# Side-chain substitutions in a minibinder against ScpB

The target was ScpB from Acidobacteriota, a subunit of the SMC-Scp complex that helps organize bacterial chromosomes. The site was a largely helical surface, with hydrophobic side chains flanked by charged ones.

Target sequence: MRESDQLGAVEAILFVSGAPVTVQQVVEALGGQVAPREALSLLERVQETYERASAGLRVERVAEGFRLVTRPLHAPFVRAFLKAQNLRKLSSAAVETLAIVAYKQPLTSAEVSAIRGTESAAVLKGLLEKKLLRIAGRKAVVGRPLLYATTKEFLVHFGLNTLEDLPSFRELEEVFREKVRQESLFKEVPPPGGSAPAAPAEGGPAGEPAPVPAEEEDHGS

Starting binder: MSFFYRIVSPLFPHLSEEEKKQFAEFLEEEAKKYAEKNGIDYDDPEGQAALFPILSAIRRRLRR

A model of the two together, with the target as the first chain:
Amino acid sequence: MRESDQLGAVEAILFVSGAPVTVQQVVEALGGQVAPREALSLLERVQETYERASAGLRVERVAEGFRLVTRPLHAPFVRAFLKAQNLRKLSSAAVETLAIVAYKQPLTSAEVSAIRGTESAAVLKGLLEKKLLRIAGRKAVVGRPLLYATTKEFLVHFGLNTLEDLPSFRELEEVFREKVRQESLFKEVPPPGGSAPAAPAEGGPAGEPAPVPAEEEDHGS
Amino acid sequence: MSFFYRIVSPLFPHLSEEEKKQFAEFLEEEAKKYAEKNGIDYDDPEGQAALFPILSAIRRRLRR
């Protein structure tokens, strides 16, 4: 199979899939004719071609795979088009619940409700139906309640490659403490004693989010 | 009580109430910047969902 045919096949797979395509899936789709390293090289080369030459599309790494998506520059237009066709977005309660599960998974409905301070079964059901959460098993306690966890669809929806793209609690705390410390130094009137937080650096967050919103609005997820 | 406070409060239980409020304000400011840059209405739940891309961007800067 010629290399140009292999590149074309990988491009077609990315297009038809609509979901992130793994190296292993490419190996299998090409009938095992390429090693995993070769399949990765093909995916990266298709990505490079789109980065160089396509005005509207790019290939991103997300959920440990590759996905064909619209370019961030066009996100406002794509979002406007999709909003006109789909009015159902995640609610504030759903986003809150996703954040709790993302950081504390696996956990039960009761544990989510306790953290939120409000009954969460309906929100969790809605997130299961959207495939942003999954059942990760049952907790080994009386009643054997279901455990909830995030999915690959969650990663795709938010443009994350892995859950490790989210900072840990310790890392977030360090950023926050550095910010407070820097503000105290610049104000020259430090709080008198007490447990004032050390300060995470606020300048760290770029507010320069990847134009990921285009991928999250793509139907393929 | 802001959306980001509801996220910060249970996830960082050892922070004081003032610290939790300051951290929530920090995240809200970053979310508003993100929403404006991307043409998103911050008051929409989609603007609040910017939490995850913002956290990812923070992680990337920490890893320099």

All structures and binding outcomes described here were computed, and none was measured.

The 64-residue binder had three helices. Its first helix lay against target Val95, Glu96 and Tyr103, its second against Phe176 and Lys179, and its third reached from Leu98 and Phe158 to Val175. Below, residues numbered up to 64 belong to the binder and higher numbers to the target. Each round was compared with the baseline, the best design up to that point.

## Round 1: Arg61→Asp

Arg61→Asp left the ranking about where it was. Neither side chain made a lasting contact with the target from this position in the third helix, which probably explains why a charge reversal mattered so little. The starting design remained the baseline.

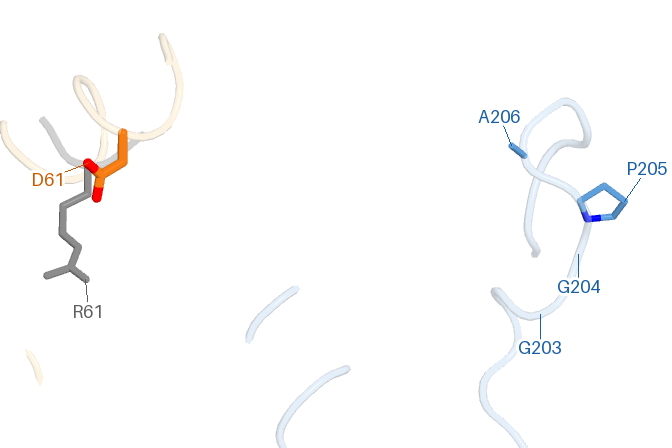
Arg61→Asp near target Gly203, Gly204, Pro205 and Ala206, with the old side chain in gray, the new one in orange and target residues in blue. Here and below, any dashes link polar atoms that lie close in one sampled model; a bond that most other predictions lack is treated as absent in the text.

## Round 2: Arg61→Lys

With Arg61→Lys, the design again ranked about the same. The binder moved somewhat on the target, but lysine found no regular partner either. The position appeared indifferent to charge, and Arg61 stayed.

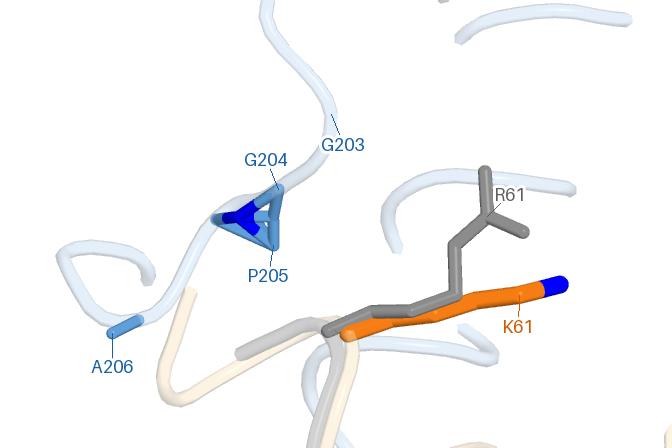
Arg61→Lys with target Gly203, Gly204, Pro205 and Ala206.

## Round 3: Ile58→Ala

Ile58→Ala ranked lower. Isoleucine in the third helix had rested against target Val175, which the alanine methyl only grazed. The binder shifted, and Leu55 lost touch with target Leu166, although Phe12 gained contact with Glu173. The likely cost was poorer hydrophobic cover over Val175, and Ile58 was retained.

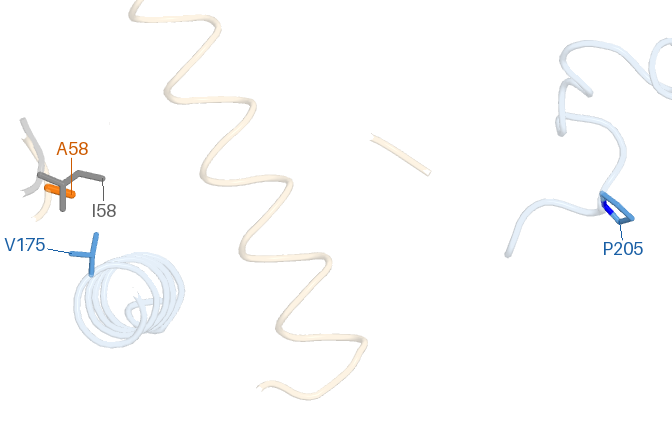
Ile58→Ala with target Val175 and Pro205.

## Round 4: Ala49→Gln and Leu62→Arg

Together, Ala49→Gln and Leu62→Arg ranked higher. Ala49, in the loop before the third helix, had touched target Val95. Glutamine instead lay against Leu90 and hydrogen-bonded to its backbone, a natural partner for an amide because loops often leave backbone groups exposed.

Near the end of the third helix, Leu62 had contacted target Glu171 and Val175. Arginine kept the Val175 contact and formed a salt bridge with Glu174, suiting a spot where a hydrophobic patch met an acidic edge. Elsewhere, Gly39 lost its backbone hydrogen bond to target Arg79. This round could not divide the credit, and both substitutions entered the baseline.

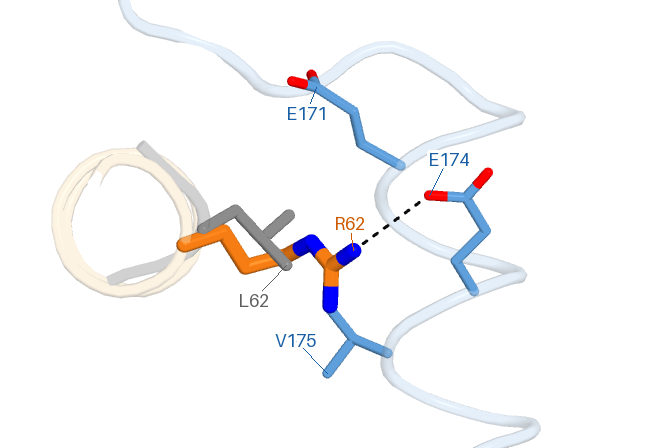
Leu62→Arg with target Glu171, Glu174 and Val175.

## Round 5: Gln49→Thr and Ile58→Tyr

The combination of Gln49→Thr and Ile58→Tyr ranked far lower. The shorter threonine lost both the hydrogen bond and the packing with target Leu90, while tyrosine still reached Val175. The binder shifted, giving up the Glu46 salt bridge to target Lys89 and the Pro53 contact with Phe158.

Losing the loop attachment was a plausible cause, but the bulky tyrosine could also have displaced the helix. Neither substitution was kept.

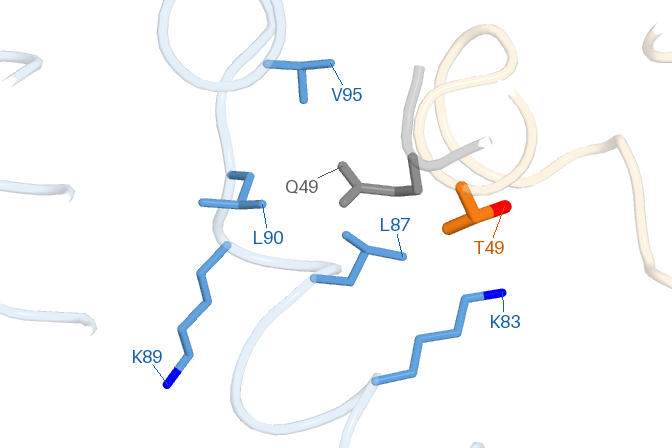
Gln49→Thr with target Lys83, Leu87, Lys89, Leu90 and Val95.

## Round 6: Leu55→Ala and Arg59→Tyr

Leu55→Ala with Arg59→Tyr also ranked far below the baseline. In the third helix, Leu55 had spanned target Tyr103, Pro167 and Leu172, whereas alanine reached only Pro167. Arg59 had hydrogen-bonded to the backbones of Glu164 and Leu166 and formed a salt bridge with Glu171. Tyrosine lay against Pro167 and Glu171 but supplied none of those polar bonds.

Hydrophobic filling and charge pairing disappeared together, so either or both could have caused the drop. The baseline was unchanged.

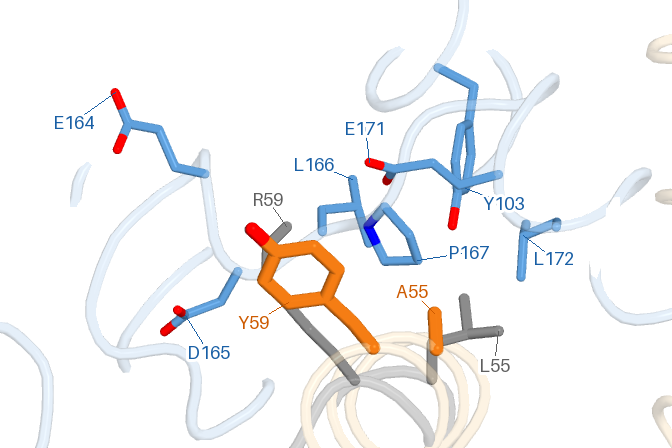
Arg59→Tyr and Leu55→Ala with target Tyr103, Glu164, Asp165, Leu166, Pro167, Glu171 and Leu172.

## Round 7: Ile40→Ser

Ile40→Ser ranked higher and became the baseline. Isoleucine, in the loop after the second helix, had leaned on target Arg79, while serine had no persistent partner.

The binder settled into a shifted position. Asp43 gained a backbone hydrogen bond with target Lys89, and Ser56 bonded to the backbone of Asp165, while the Ile7–Ala99 contact and Glu46–Lys89 salt bridge were lost. A small polar residue may have let the loop sit more comfortably, but the contacts alone did not explain the gain.

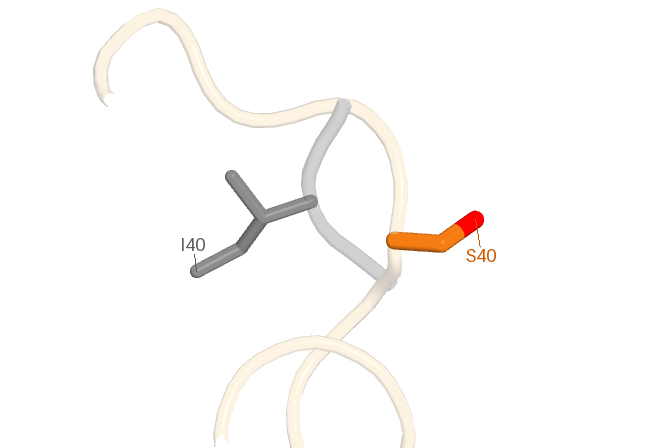
Ile40→Ser, with the old binder laid onto the new pose and no target residue close enough to draw.

## Round 8: Gln49→Ala

Reverting with Gln49→Ala ranked far lower. Glutamine had lain against target Lys89 and hydrogen-bonded to the Leu90 backbone, while alanine merely brushed Phe158. The Arg6 salt bridge to target Glu96 and the Pro53 contact with Phe158 also vanished.

This substitution isolated position 49 and showed that glutamine mattered in this baseline. Its reach and hydrogen bonding probably steadied the wider interface, which also fitted the threonine result. Gln49 stayed.

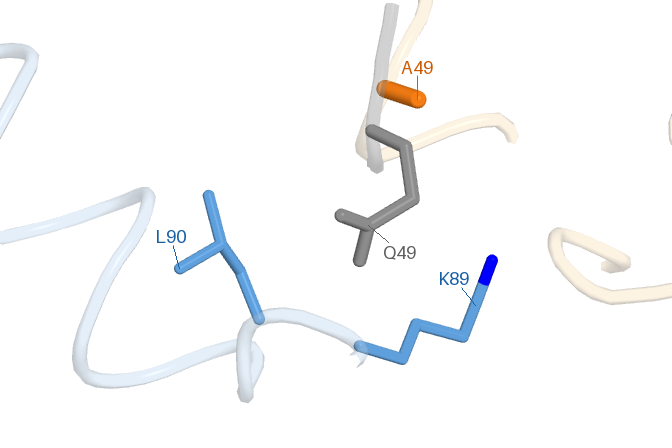
Gln49→Ala with target Lys89 and Leu90.

## Round 9: Pro10→Asp and Arg59→Lys

Pro10→Asp and Arg59→Lys produced a design that ranked higher. In the first helix, proline had touched target Ile115. Aspartate kept that contact and added Glu96 and Ile100, although it brought a negative charge close to Glu96. Removing proline may have relaxed the helix enough to offset the repulsion.

Lys59 preserved arginine's hydrogen bonds to the target Glu164 and Leu166 backbones, its Pro167 contact and its Glu171 salt bridge. Nearby Asp10, binder Leu11 traded target Ile100 for Tyr103. Neither substitution was tested alone, and both were carried forward.

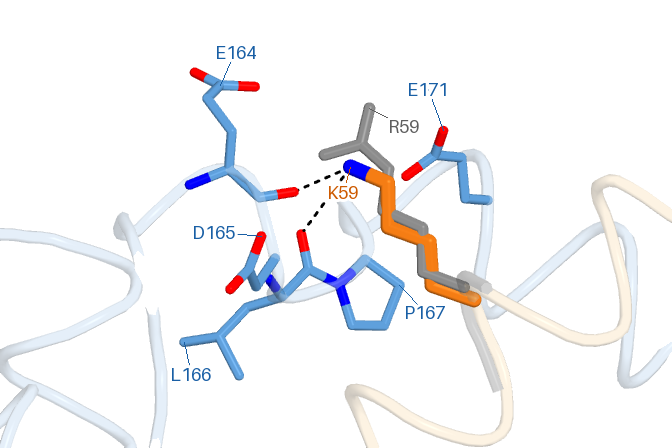
Arg59→Lys with target Glu164, Asp165, Leu166, Pro167 and Glu171.

## Round 10: Asn38→His

Asn38→His made no real difference to the ranking. At the end of the second helix, neither residue engaged the target consistently. A new contact between Asp43 and target Lys89 brought no evident benefit, and Asn38 remained.

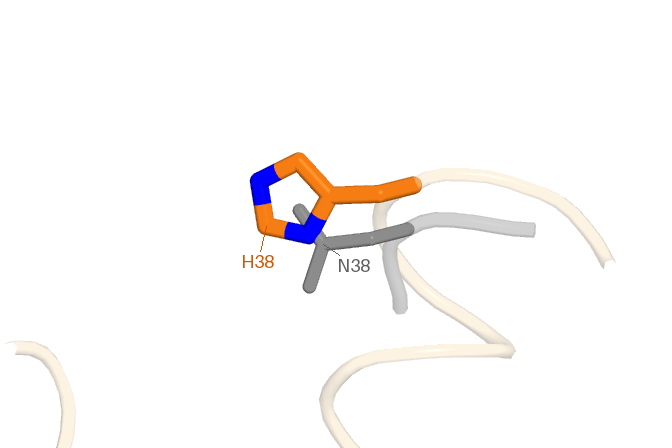
Asn38→His, with no target residue near enough to draw.

## Round 11: Asn38→His and Ser56→Ala

Pairing Asn38→His with Ser56→Ala ranked level with the baseline. His38 again stayed clear of the target. In the third helix, alanine replaced serine's hydrogen bond to the target Asp165 backbone with simple contact against that residue. The hydroxyl therefore seemed dispensable, but the pair offered no advantage and was not adopted.

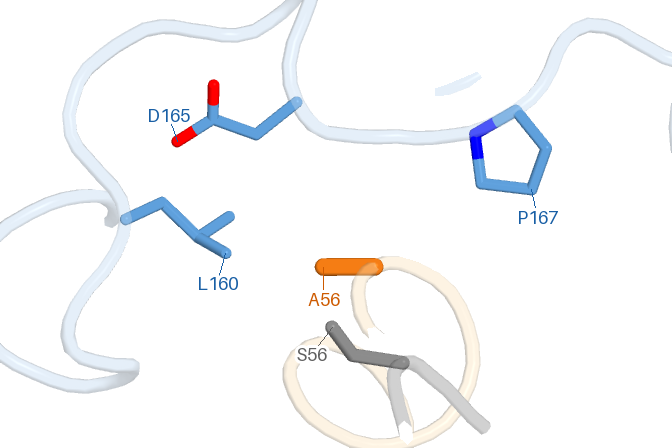
Ser56→Ala with target Leu160, Asp165 and Pro167.

## Round 12: Gln48→Asp and Ser56→Ala

The ranking held steady with Gln48→Asp and Ser56→Ala. Loop residue Gln48 had rested against target Ser92, and aspartate hydrogen-bonded to it. Ala56 again touched Asp165 without serine's hydrogen bond. A gain and a loss might have cancelled, or both might have been minor. The baseline stood.

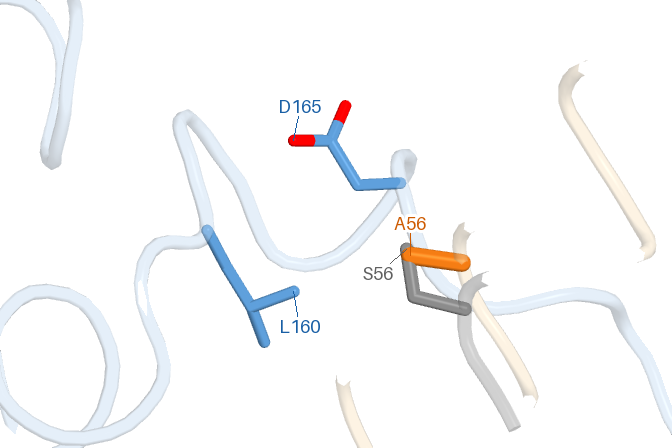
Ser56→Ala with target Leu160 and Asp165.

## Round 13: Lys21→Arg

Lys21→Arg ranked about the same. This second-helix position had no stable target partner with either side chain, and the charge was conserved, so there was little to alter predicted binding. Lys21 was kept.

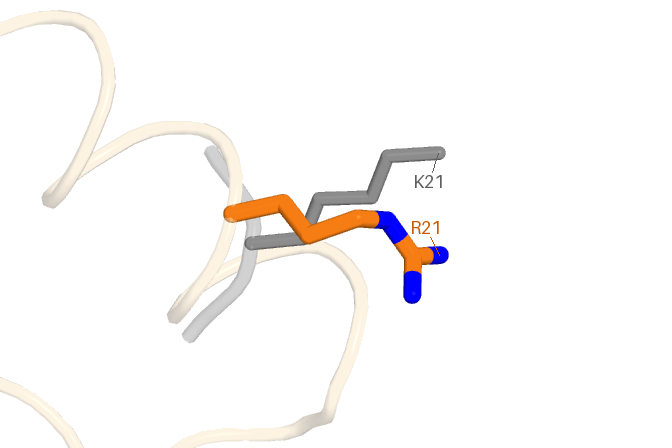
Lys21→Arg, with no target residue within drawing range.

## Round 14: Gln48→Asp

On its own, Gln48→Asp ranked alongside the baseline. Aspartate maintained contact with target Ser92 and added a hydrogen bond. Elsewhere, Asn38 gained a backbone hydrogen bond with target Arg79, but the Gln49 packing against Leu90 and the Ser56 bond to Asp165 were lost. The substitution apparently redistributed contacts without improving the whole, and it was left out.

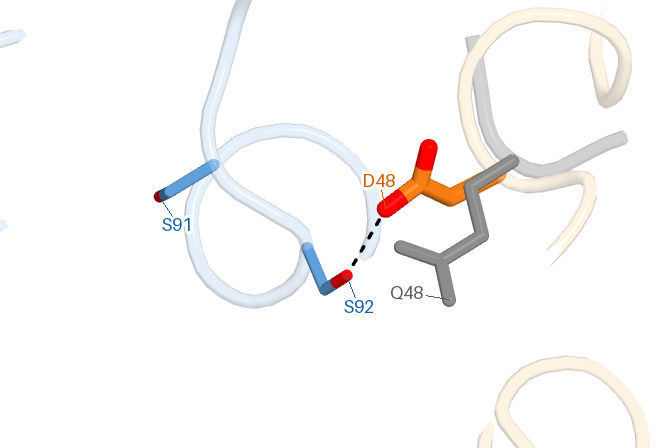
Gln48→Asp with target Ser91 and Ser92.

## Round 15: Phe3→Ala

Phe3→Ala ranked far lower. Near the start of the first helix, the phenyl ring had covered target Ser92 and Val95. Alanine held no dependable contact, and the binder adopted a different pose. That suggested the large hydrophobic side chain helped fix the binder's orientation, and Phe3 was retained.

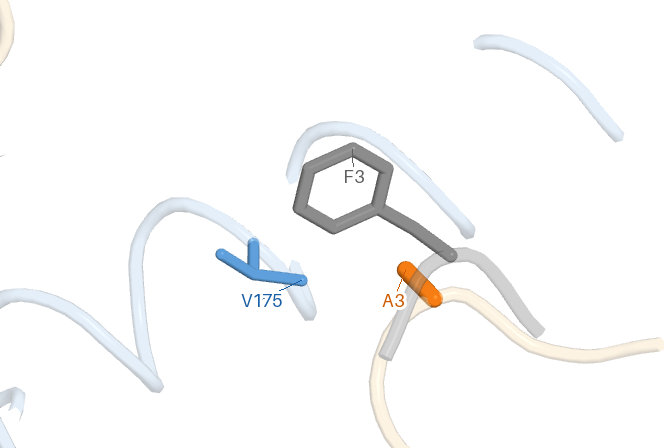
Phe3→Ala, with the old binder laid onto the new pose and target Val175 drawn.

## Round 16: Phe23→Tyr and Glu29→Gln

Phe23→Tyr with Glu29→Gln left the ranking essentially unchanged. Both positions lay in the second helix. Tyrosine kept phenylalanine's contact with target Phe176 but exchanged Leu172 for Val180. Glutamine gave up the salt bridge to Lys179 and only skimmed Glu183. The pair was tolerated, perhaps because aromatic packing survived, but it did not replace the baseline.

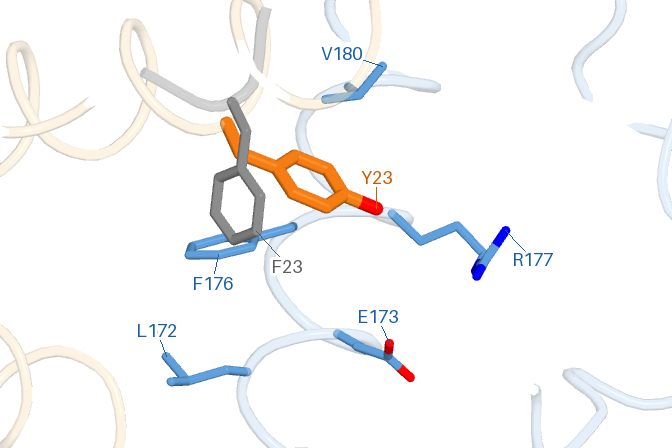
Phe23→Tyr with target Leu172, Glu173, Phe176, Arg177 and Val180.

## The resulting design

The best design came from round 9 and carried Pro10→Asp, Ile40→Ser, Ala49→Gln, Arg59→Lys and Leu62→Arg. It ranked far higher than the start, with a confidently predicted interface.

Final binder: MSFFYRIVSDLFPHLSEEEKKQFAEFLEEEAKKYAEKNGSDYDDPEGQQALFPILSAIKRRRRR

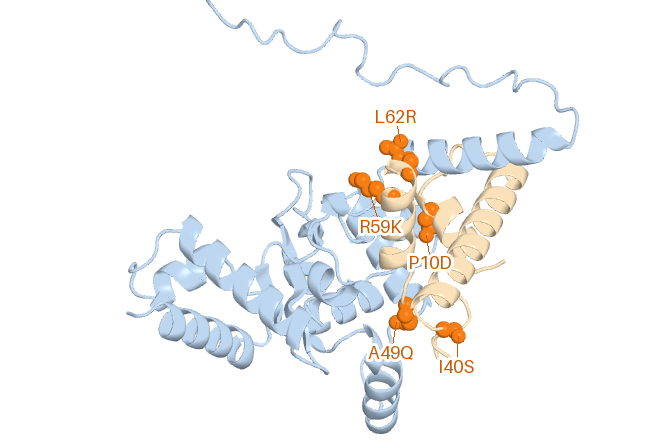
The whole final complex, with the target in pale blue, the binder in pale orange and side chains differing from the start as orange spheres.

## What the predictions favored for this target

The clearest evidence came from single substitutions. The predictions favored a large hydrophobic residue at binder position 3 over target Ser92 and Val95, glutamine at 49 reaching the Leu90 backbone, and isoleucine at 58 against Val175. Serine was preferred to isoleucine at 40, apparently through an indirect effect.

The modelled hydrophobic core also included binder Phe52 against target Leu98, Ala99, Phe154, Phe158 and Leu166, and Leu55 against Tyr103, Pro167 and Leu172. Binder Leu11, Phe12, Phe23 and Phe26 extended this cover from target Tyr103 and Phe169 to Phe176. These roles were not tested individually.

Along the acidic edge, the higher-ranking designs placed long, positive side chains at binder positions 59 and 62, pairing with target Glu171 and Glu174. That support came from combined substitutions, as did the support for Asp10. Binder positions 21, 38, 48, 56 and 61 tolerated the alternatives tried without benefit.

The predictions argued against shrinking Phe3, Gln49 or Ile58 to alanine, combining Thr49 with Tyr58, or removing the bulk at 55 together with the positive charge at 59.